Q: The target is a DUF6292 domain-containing protein from Pseudonocardiaceae, with this sequence: MTVVVPLPTDQQAAVHLLHGYLTDVAAALGVGPESCTVDQDTPVSAYLALDTHLPTHPDRDLALLWDERTGWAAAVETHSGEDLIVVDHLDDPDLLPPPHRVARFVRTLHTEGPRHRDPRHHRTATTHAALARLLRRRPNPDLAPGRHAHPAGIAAAG

The starting binder is a nanobody, numbered sequentially along its chain: QVQLQESGGGLVQAGDSLRLSCAASGRTLNLNAMGWFRQAPGKEREFVAASYLINRYADSVKGRFTISRNNAKNTVYLQMNSLKPEDTAVYYCVAESSSIITISRRPEVYDYWGQGTQVTVSS

How does it sit?

A: All structures and binding outcomes here are computed, not measured. The binder's CDR3 runs alongside target residues 81 to 86, pairing backbones with Glu82 and Leu84. In CDR2, the binder's Tyr52, Leu53 and Ile54 cover a hydrophobic patch including the target's Val86, Leu65 and Leu84. Binder Arg56 and Arg106 form salt bridges with target Glu77 and Asp83, respectively.

Q: Is binding preserved, improved or reduced by mutating isoleucine 100 to phenylalanine, serine 104 to aspartate and arginine 106 to tyrosine?

A: Greatly reduced, by prediction, with no reliable pose. Binder Ile100 only grazes target Ile85, but Ser104 and Arg106 both engage target Asp83. Adding a negative charge there while removing a positive one may be costly, though the mutations' effects cannot be separated.

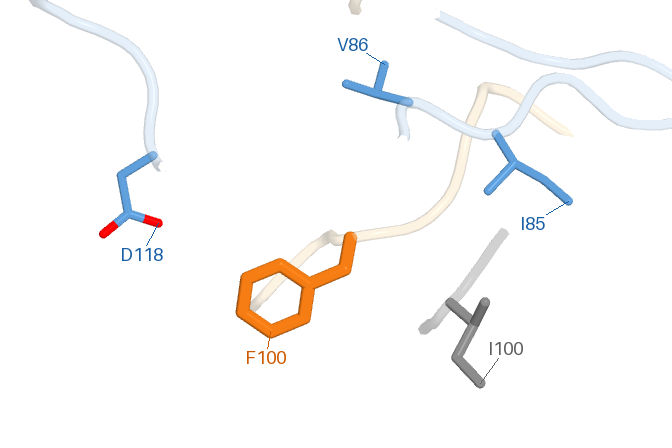
Isoleucine 100 to phenylalanine, overlaid on the earlier pose near target Ile85, Val86 and Asp118, with the old side chain gray, the new one orange and target residues blue. Each close-up shows one of several predicted models, with close polar atoms joined by dashes; the text follows the consensus of the predictions, so the two can differ.

Q: Does the leucine 53 to methionine variant hold the target more tightly?

A: Seemingly yes, in the model. Leucine rests against target Leu65 alone. Methionine also reaches the target's Trp66, Asp67 and Ala73, and its backbone hydrogen-bonds to Ser45. The longer, flexible chain probably fits this surface more fully. This becomes the best design so far.

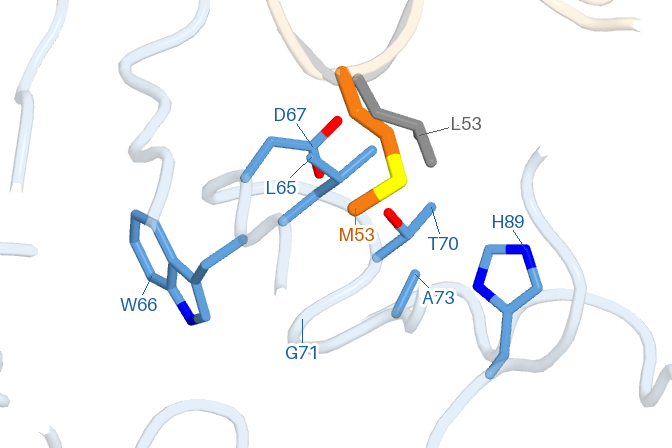
Leucine 53 to methionine, with target Leu65, Trp66, Asp67 and Ala73.

Q: Are tyrosine 52 to phenylalanine, isoleucine 54 to phenylalanine and serine 104 to histidine together likely to hurt?

A: Yes, the prediction is far worse, and no placement is trustworthy. Binder Ile54 nestles among target Tyr47, Leu65 and Leu84, while Ser104 hydrogen-bonds to target Asp83. Rings might crowd either spot, and position 52 loses its hydroxyl beside target Val86, so the cause is uncertain.

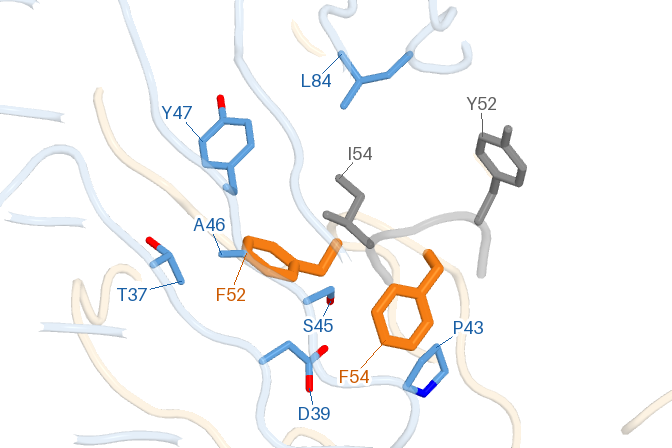
Isoleucine 54 to phenylalanine and tyrosine 52 to phenylalanine, with target Asp39, Tyr47 and Leu84.

Q: What happens to binding with arginine 56 to serine?

A: It is predicted to fall sharply, leaving no dependable pose. Short, neutral serine cannot replace the salt bridge to target Glu77, which suggests that this charge pair anchors CDR2.

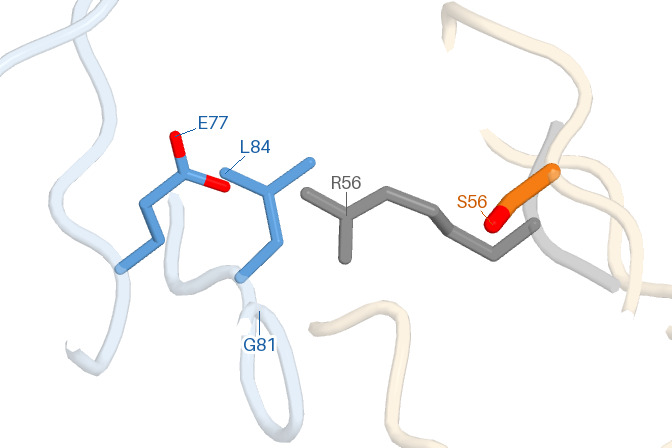
Arginine 56 to serine, with target Glu77, Gly81 and Leu84.

Q: Does arginine 105 to glycine tighten the grip?

A: Seemingly not; the modelled grip is much looser and the pose uncertain. Arginine lies against target Glu82 and pairs with its backbone. Glycine could still make that hydrogen bond, so lost packing or a floppier loop is the likelier explanation.

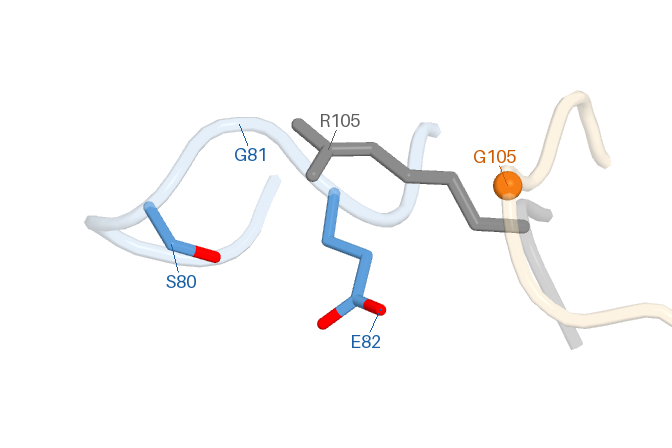
Arginine 105 to glycine, with target Ser80, Gly81 and Glu82.

Q: Is harm likely from methionine 53 to phenylalanine, serine 97 to arginine and isoleucine 100 to threonine?

A: Yes, a large loss is predicted, with no credible pose. Binder Ser97 has no stable target contact, and Ile100 merely brushes target Ile85 and Val86. Met53 has the most packing to lose, but this variant cannot assign blame.

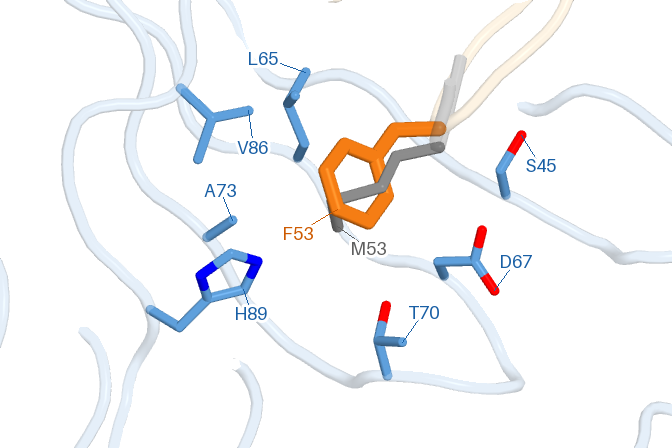
Methionine 53 to phenylalanine, with target Leu65, Asp67 and Ala73.

Q: Is binding preserved, improved or reduced with methionine 53 to phenylalanine alone?

A: Greatly reduced in the prediction, again without a settled pose, so this mutation suffices to do the damage. A rigid ring probably cannot follow methionine's path between target Leu65 and Ala73.

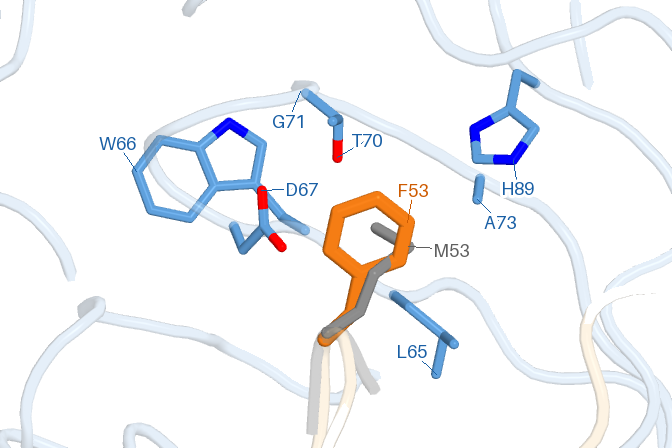
Methionine 53 to phenylalanine, overlaid on the earlier pose, with target Leu65, Trp66, Asp67 and Ala73.

Q: Does the tyrosine 52 to tryptophan variant hold on more tightly?

A: Seemingly not; its computed grip is far weaker, with no convincing placement. Tyrosine lies against target Val86, where the broader indole may not fit.

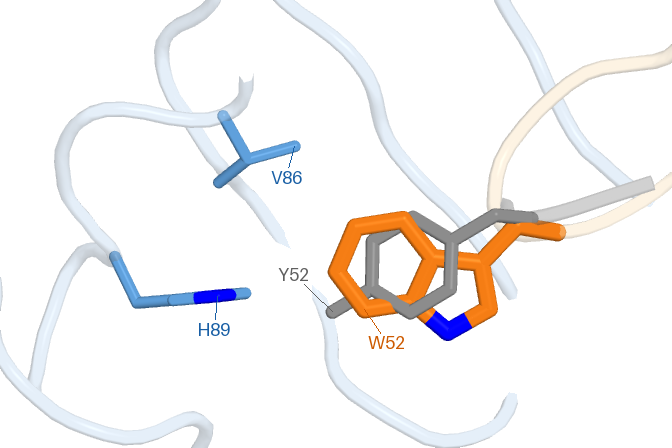
Tyrosine 52 to tryptophan, with target Val86 and His89.

Q: Is isoleucine 100 to glutamate likely to hurt?

A: No, it is predicted to help. Where isoleucine skims target Ile85 and Val86, glutamate packs against Ile85. Its carbon chain may supply that contact while its charge stays in water, though the contacts show no role for the charge. The best design so far now carries Met53 and Glu100.

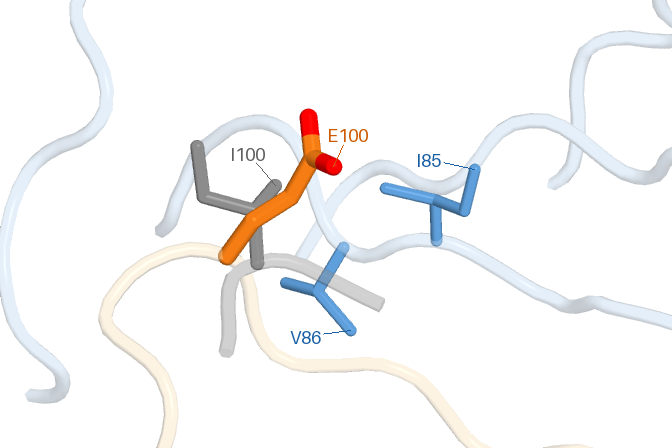
Isoleucine 100 to glutamate, with target Ile85 and Val86.

Q: With Glu100 in place, how does tyrosine 52 to tryptophan affect binding?

A: Predicted binding drops steeply, and the pose is unreliable. In this background, tyrosine both touches target Val86 and hydrogen-bonds to target His89. Since tryptophan fares badly in both backgrounds, its shape is a plausible cause.

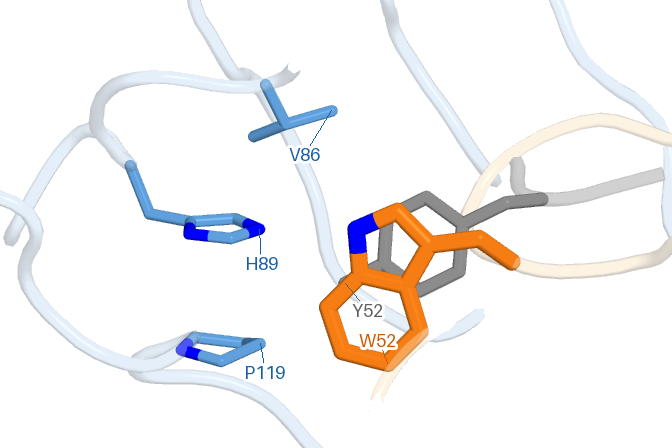
Tyrosine 52 to tryptophan, with target Val86, His89 and Pro119.

Q: Does tyrosine 52 to phenylalanine give a firmer hold?

A: Seemingly not; the predicted hold loosens. The ring still meets target Val86 but, lacking a hydroxyl, cannot bond to His89. CDR3 also rearranges: binder Glu100 leaves target Ile85, and binder Ile101 trades its backbone pairing and packing with Val86 for contact with Asp83. New contacts, from binder Thr102 to target Leu84 and binder Arg56 to target Tyr47, apparently do not compensate.

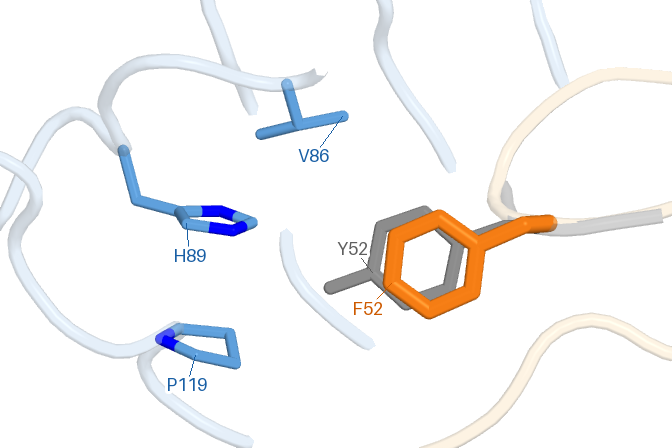
Tyrosine 52 to phenylalanine, with target Val86, His89 and Pro119.

Q: Would asparagine 30 to arginine, alanine 33 to valine and asparagine 55 to arginine hurt the interaction?

A: No, together they are expected to help. In CDR1, Arg30 forms a salt bridge with target Asp118, where asparagine had no lasting contact. Binder Arg55 replaces a hydrogen bond to target Asp39 with packing and a salt bridge. Position 33 stays off the target, and binder Ile54 loses touch with target Tyr47. The charge pairs plausibly explain the gain, though neither is isolated. All three mutations join the best design so far.

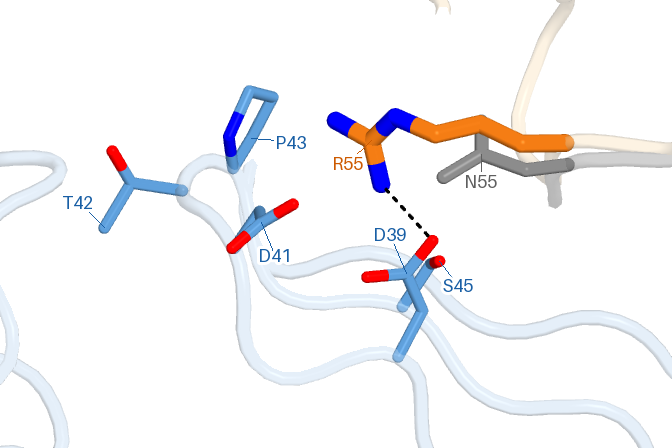
Asparagine 55 to arginine, with target Asp39, Asp41 and Pro43.

Q: Is binding preserved, improved or reduced by arginine 55 to asparagine, isoleucine 103 to valine and arginine 106 to glutamate?

A: Heavily reduced, the model suggests. Binder Val103 keeps isoleucine's contacts with target Leu84, but Asn55 only hydrogen-bonds to target Asp39. Binder Glu106 gives up the bridge to target Asp83 and sits near Glu82, where repulsion is likely. Binder Arg30's salt bridge and Ser104's bond to target Glu82 also vanish, and binder Ile54 shifts from target Leu84 to Tyr47. The loss may have several sources.

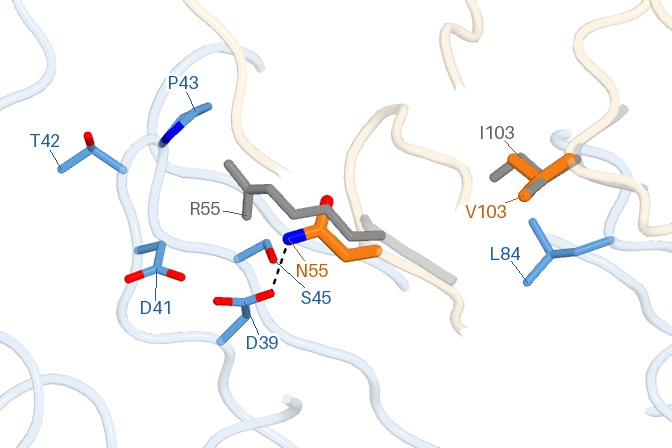
Arginine 55 to asparagine and isoleucine 103 to valine, with target Asp39 and Leu84.

Q: Do methionine 53 to histidine, arginine 55 to asparagine and glutamate 100 to methionine strengthen the hold?

A: Seemingly not; the predicted hold is far weaker, and the binder docks differently. Its His53 meets target Ser35, Tyr47 and Ala49 instead of the Leu65 patch. Its Asn55 has no steady partner, and its Met100 lies on target His16 and His19 instead of Ile85. Which mutation drives the move is unclear.

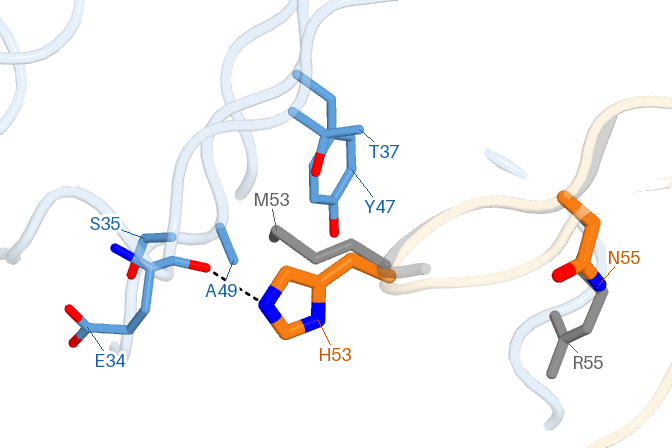
Methionine 53 to histidine and arginine 55 to asparagine, with the earlier binder overlaid on the variant's pose near target Ser35, Tyr47 and Ala49.

Q: Is arginine 55 to leucine likely to hurt?

A: Yes, predicted binding weakens. Leucine still leans on target Asp39 but cannot form the salt bridge, suggesting that the charge matters beyond packing.

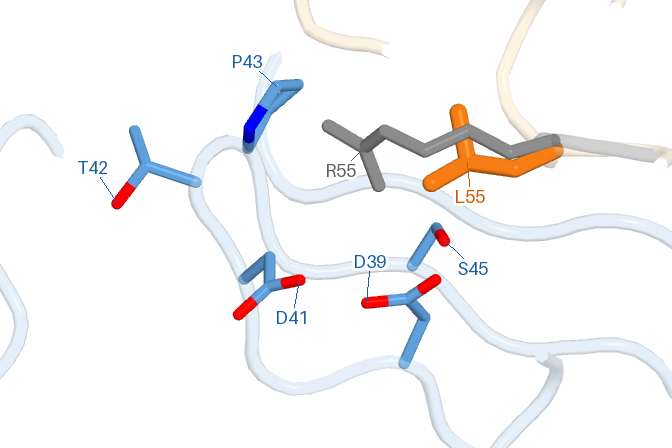
Arginine 55 to leucine, with target Asp39, Asp41 and Pro43.

Q: Which design is best overall?

A: The one carrying Arg30, Val33, Met53, Arg55 and Glu100. It has a confidently modelled interface and is predicted to bind far better than the start: QVQLQESGGGLVQAGDSLRLSCAASGRTLRLNVMGWFRQAPGKEREFVAASYMIRRYADSVKGRFTISRNNAKNTVYLQMNSLKPEDTAVYYCVAESSSEITISRRPEVYDYWGQGTQVTVSS

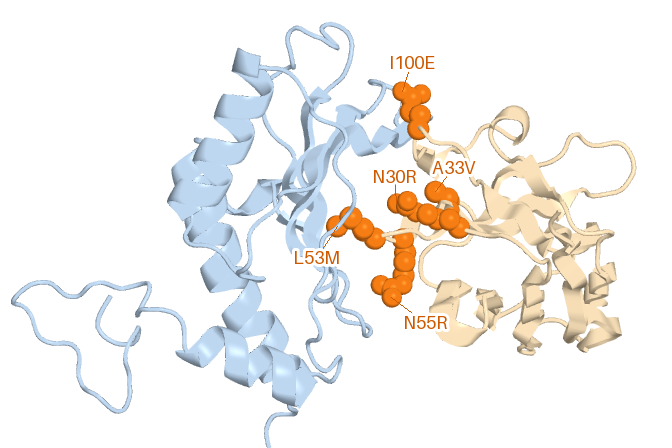
The final complex, with the target pale blue, the binder pale orange and side chains that differ from the start as orange spheres.

Q: What does this target want from a binder?

A: The predictions favor positive charges around a closely fitted hydrophobic center. Binder arginines at 55 and 56 pair with target Asp39 and Glu77. Those at 30 and 106 pair with target Asp118 and Asp83, though they are only tested in combination.

At the center, the predictions prefer flexible methionine at binder position 53 and tyrosine at 52, with Ile54 resting on target Leu65 and Leu84. In CDR3, they favor Glu100 against target Ile85 and keeping the backbone pairing of binder Ile101, Ile103 and Arg105 with target Val86, Leu84 and Glu82, with Ser104 bonded to target Asp83.

They argue against tryptophan or phenylalanine at binder position 52, a ring at 53, glycine at 105, loss of charge at 55 or 56, and, more tentatively, acidic side chains facing the target's Glu82 and Asp83.